The starting design was a 120-residue nanobody against a rhodanese-like domain-containing protein from Coprobacillaceae. Binding was never measured; all structures and outcomes here are computed predictions.

Target sequence: MFFKRKEVVKTIEFNHAYEEFQNNMNIILLCVDDDLKFDVRHPVDAQCYPARLIDRHAKKDLDPTATYYVYALAAGTAHEGARKLVKAGFKVYDLGSLVDFRGPEEGNSVKQKRHKH

Starting nanobody: QVQLVESGGGMVQPGGSLRLSCAASGFTRFNFRMSWVRRAPGKGPEWVSTINPYGDYTDYADSVKGRFTISRDNAKNTLYLQMNSLKPEDTALYYCAKNNTVHIHEYDYWGQGTQVTVSS

Residues are numbered sequentially along each chain, not by an antibody scheme. The nanobody's N31 (CDR1), Y54 (CDR2) and N74 (framework) gathered around M25 in one target loop. Along a second, binder R33 formed a salt bridge with D63, while N52 and Y57 met T65. CDR3 residues 101–105 covered target strand residues I28, Q47 and Y49 and the stretch from K60 to D63. Each design below was compared with its parent, the best design up to that point.

## Design 1: N52S and T101A

When it came to N52S with T101A, predicted binding got far worse. In the parent, N52 hydrogen-bonded to target T65, and T101 rested against target I28 and Q47. The variant could not be placed reliably. Shorter side chains may have left both sites unsupported, but neither swap was tested alone.

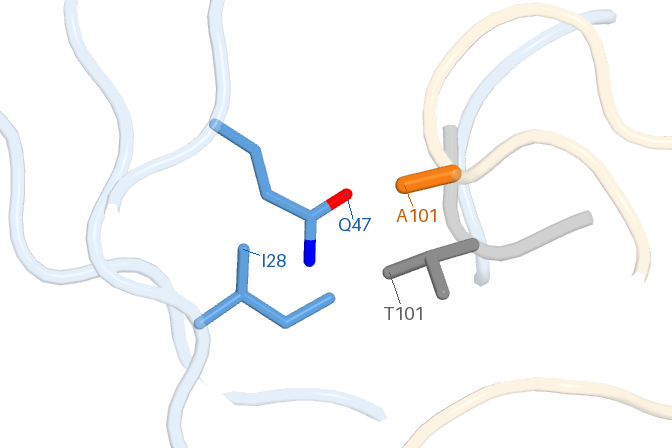
T101A beside target I28 and Q47, with the old side chain gray, the new one orange and target residues blue. Each close-up shows one of several predicted models, with close polar atoms joined by dashes; only those that persist from model to model count as bonds in the text.

## Design 2: T101H and I104T

In silico, T101H with I104T lowered affinity sharply. I104 had lain along target D61, L62 and D63, with a backbone-to-backbone hydrogen bond to D61. No dependable pose emerged. Histidine may have crowded target I28 and Q47, or threonine may have offered L62 too little nonpolar surface.

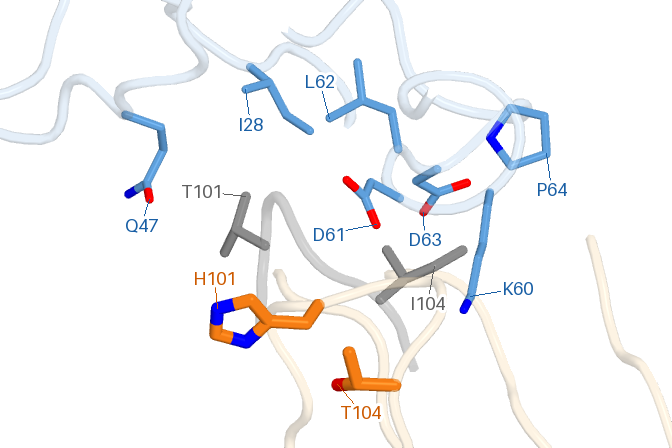
T101H and I104T laid onto the parent's pose, near target I28, Q47 and K60–P64.

## Design 3: H103R

The H103R mutant was predicted to bind more tightly and became the parent. Histidine had touched target Y49 and hydrogen-bonded to D61; arginine lay against both. Its positive charge plausibly suited the acidic D61, although no salt bridge appeared. Binder T28 and R29 also gained contacts with target D45.

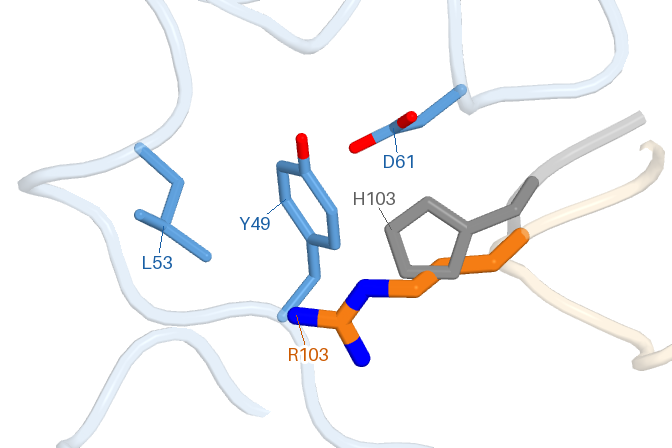
H103R with target Y49, L53 and D61.

## Design 4: I104Y

Making I104Y sent modelled binding far down. Tyrosine still touched target L62 and D63 and reached P64, but the backbone hydrogen bond to D61 disappeared, as did bonds from binder T28 and N52. The larger ring probably pushed CDR3 out of register.

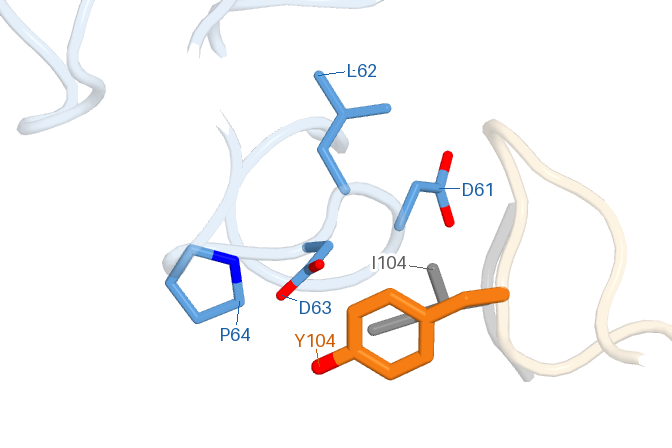
I104Y with target D61, L62, D63 and P64.

## Design 5: D108G

For D108G, the predicted consequence was a large loss of binding. This CDR3 aspartate had no consistent target contact, and the variant's placement was uncertain, so contacts did not explain the result. Glycine may have made the loop too flexible.

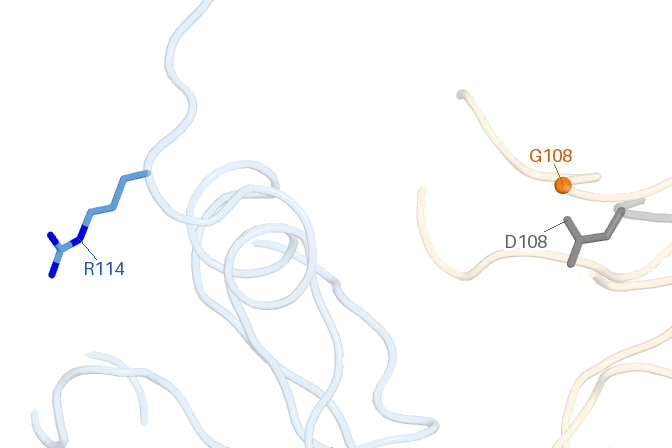
D108G with target R114.

## Design 6: R29K and Y57H

The computed change in binding for R29K with Y57H was an increase, and both swaps were carried forward. R29 had hydrogen-bonded to the target backbone at F21, Q22 and N24; lysine instead formed a salt bridge with D45. H57 touched target T65 as tyrosine had. The new charge pair may have outweighed hydrogen bonds lost from binder T28 and N52, though the swaps' contributions were not separated.

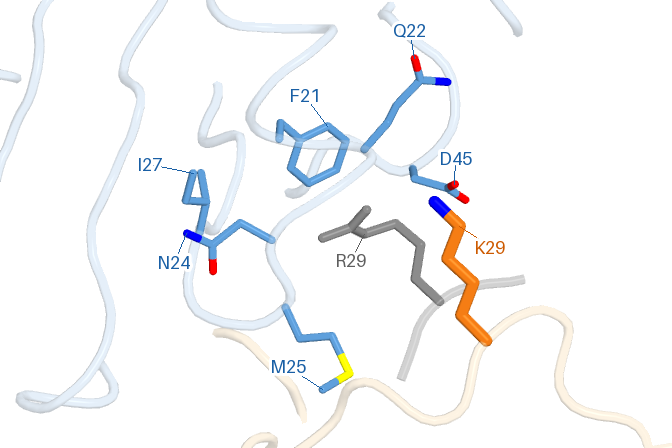
R29K among target F21, Q22, N24 and D45.

## Design 7: N52S and R103H

As for N52S with R103H, predicted binding became much weaker, and no trustworthy pose was found. In this parent, N52 only grazed target T65, while R103 lay against D61. Undoing the favorable arginine swap probably contributed, with serine's share unknown.

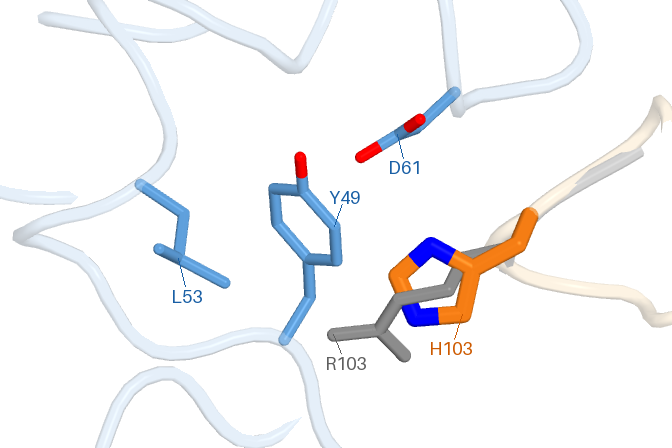
R103H laid onto the parent's pose, near target Y49, L53 and D61.

## Design 8: P53Y and Y54W

In silico, P53Y with Y54W cut affinity heavily. Y53 kept proline's contact with target M25. Tryptophan, however, only brushed M25 and N26, losing Y54's closer fit and its hydrogen bonds to target N24 and the M25 backbone. Binder H57 and R103 also lost contacts. Two enlarged neighbors may have been more than CDR2 could accommodate.

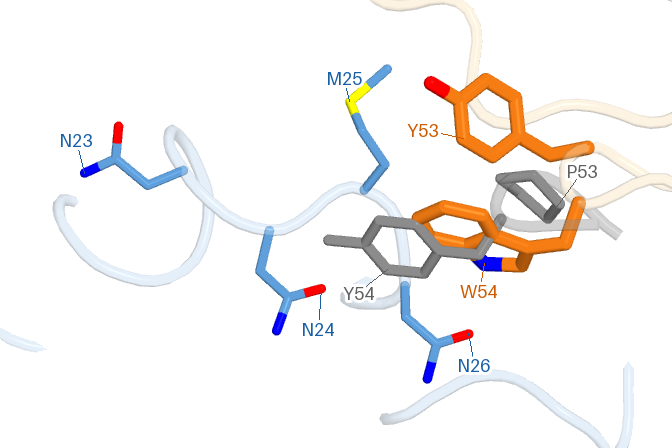
P53Y and Y54W beside target N23–N26.

## Design 9: F30W and Y54H

The F30W and Y54H mutant was expected to bind about as well as the parent, which was retained. Either ring at position 30 scarcely reached target M25. H54 stayed against M25 and N26 without tyrosine's hydrogen bonds, suggesting those bonds were dispensable. Elsewhere, new contacts from binder T28 and K29 may have offset the loss of K29's salt bridge and some V102 packing.

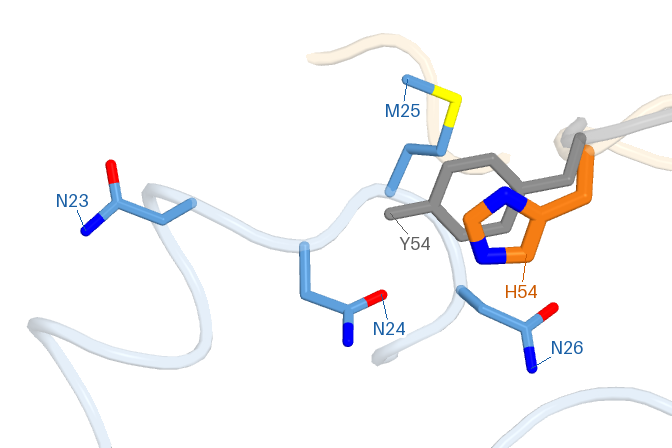
Y54H beside target N23–N26.

## Design 10: F30N and Y54L

With F30N and Y54L in the binder, predicted binding went up, and this became the parent. N30 remained peripheral to target M25. Leucine fitted against M25 and N26 without hydrogen bonds, so nonpolar contact seemed sufficient there. Binder K29 traded its salt bridge for packing and a backbone hydrogen bond at target F21, and T28 regained its bond to D45. Those shifts had also appeared in designs 8 and 9, so they could not alone explain the gain, and neither swap could be credited separately.

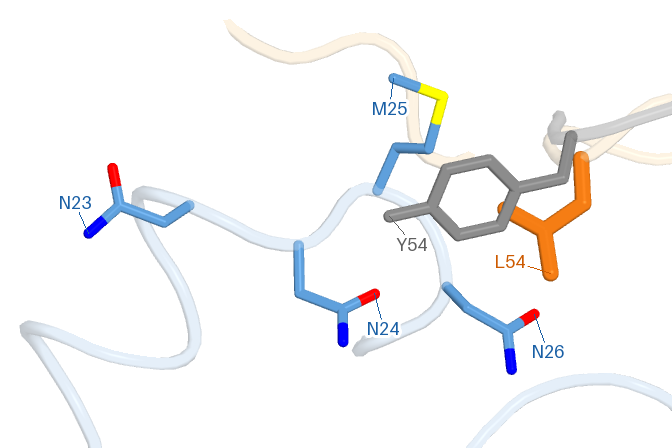
Y54L beside target N23–N26.

## Design 11: K29R

The modelled consequence of K29R was a loss of binding. Arginine made the same contacts as lysine, bonding to the target backbone at F21 and N24 and touching F21 and D45. However, binder N31 and P53 no longer packed against target M25, suggesting that the bulkier tip disturbed the neighboring fit.

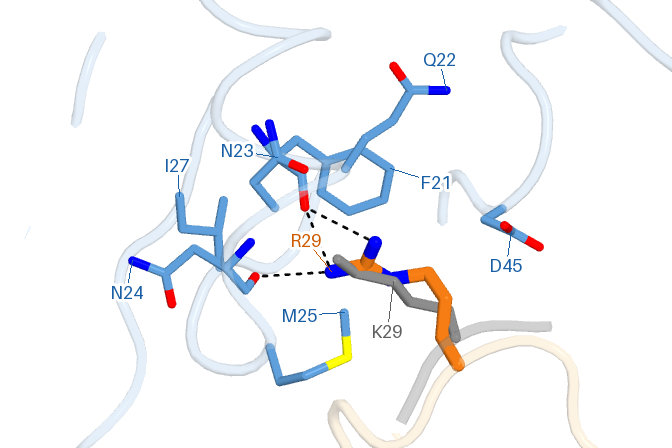
K29R with target F21–M25, I27 and D45.

## Design 12: N31T and R33K

For N31T with R33K, the computed change in binding was a large decrease. Threonine still touched target M25 but lost asparagine's hydrogen bond to the I27 backbone. Lysine still touched target D63 but lost the salt bridge. Both swaps looked conservative, yet these polar contacts apparently depended on exact reach and geometry.

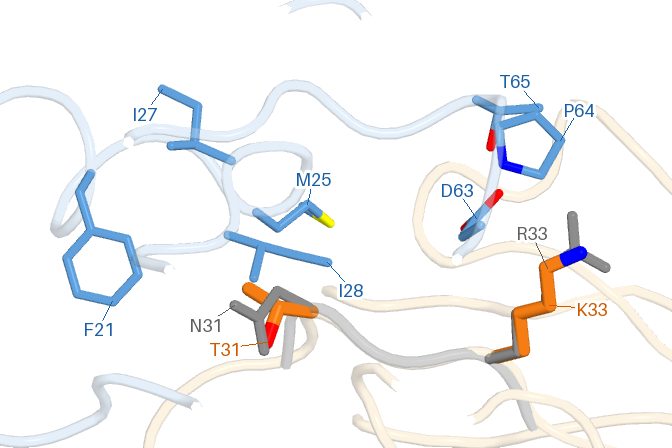
N31T and R33K near target M25, I27 and D63.

## Design 13: V102I and R103H

When it came to V102I with R103H, predicted binding got worse. Isoleucine kept valine's contacts with target Q47, Y49 and L62, whereas histidine touched Y49 in place of D61. Together with design 3, this pointed to the loss of arginine, without clearing isoleucine.

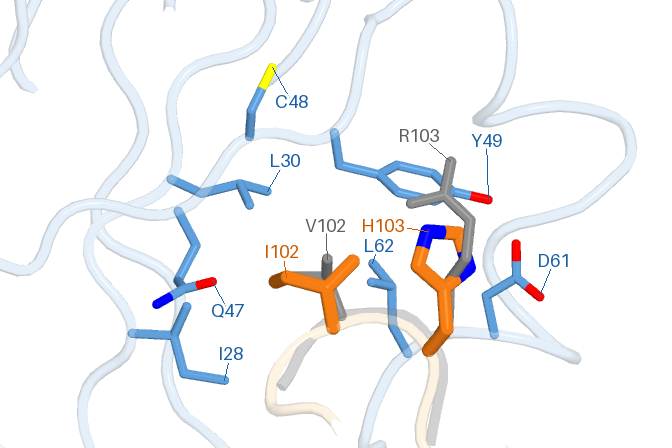
V102I and R103H near target Q47, Y49, D61 and L62.

## Design 14: K29N and N31W

In silico, K29N with N31W greatly reduced affinity and left the binder's position unresolved. The parent residues had hydrogen-bonded to the target backbone at F21, N24 and I27. Asparagine may have been too short at 29, and tryptophan too large beside target M25.

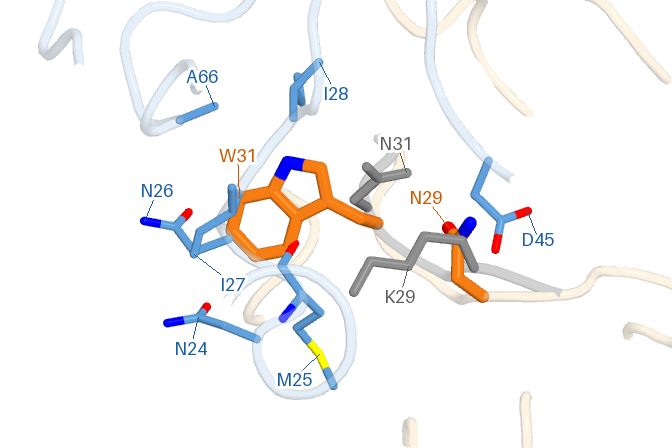
K29N and N31W laid onto the parent's pose, near target N24–I28 and D45.

## Design 15: T101L

The T101L mutant was predicted to bind less tightly than the parent. Both residues touched target I28 and Q47, so the contacts offered no explanation. Designs carrying alanine or histidine here had also fared worse, consistent with a preference for threonine's compact, branched shape or its hydroxyl.

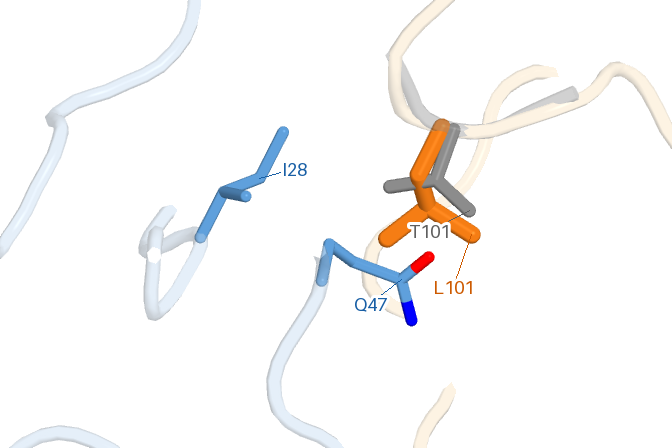
T101L with target I28 and Q47.

## Design 16: P53Y

Making P53Y alone drove modelled binding down steeply. Tyrosine touched target N26 as well as M25, but binder L54 and N74 lost M25, and K29 lost its bond to the target's N24 backbone. The ring may have displaced its neighbors, or CDR2 may have needed proline's rigidity.

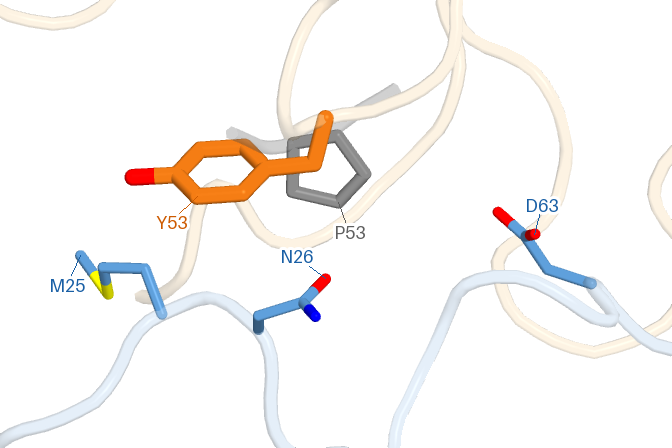
P53Y with target M25, N26 and D63.

## Design 17: N52Q and H57W

For N52Q with H57W, the predicted consequence was weaker binding. Glutamine preserved the hydrogen bond to target T65 and added packing, but tryptophan lost histidine's hold on that residue. Binder R33, P53 and L54 each lost a contact while R103 gained one, suggesting that the larger pair shifted CDR2.

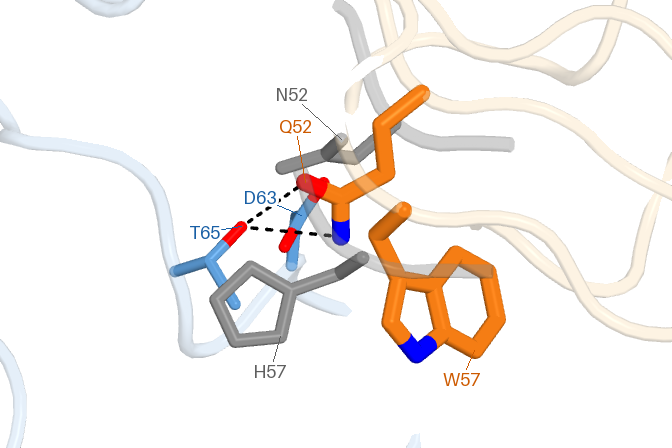
N52Q and H57W with target D63 and T65.

## The best design and what the target favors

Design 10 was the best overall, carrying R29K, F30N, Y54L, Y57H and H103R. It was predicted to bind far better than the start, with a confidently modelled interface.

Final sequence: QVQLVESGGGMVQPGGSLRLSCAASGFTKNNFRMSWVRRAPGKGPEWVSTINPLGDHTDYADSVKGRFTISRDNAKNTLYLQMNSLKPEDTALYYCAKNNTVRIHEYDYWGQGTQVTVSS

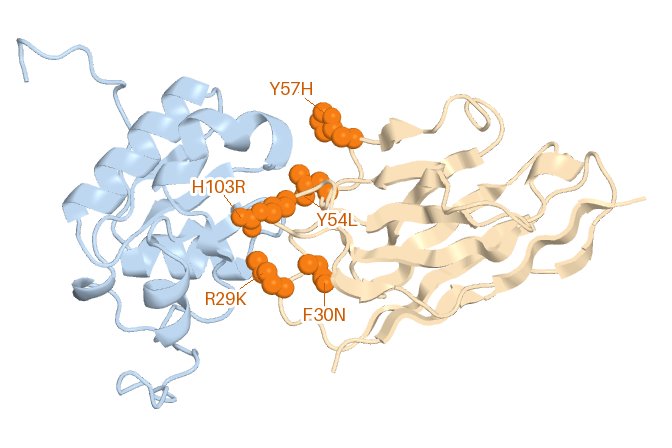
The whole final complex, with the target pale blue, the binder pale orange and side chains changed from the start as orange spheres.

Around target M25, the predictions favored a close fit from binder N31, P53, L54 and N74, with K29 and N31 bonding to the target backbone and T28 to D45. Lysine was preferred to arginine at 29. Positions 30 and 54 tolerated change, and 54 needed packing more than hydrogen bonds.

Along target K60–T65, they favored arginines at binder 33 and 103, facing the acidic D63 and D61. I104 and H105 bonded to the target backbone, and N52 and H57 met T65. Over the target's strands, compact T101 and V102 were the best options seen.

The predictions argued against tyrosine at 53 or 104, leucine at 101 and glycine at 108. Less certainly, because the swaps came in pairs, they also disfavored tryptophan at 31, 54 or 57 and replacements of N31, R33 or N52.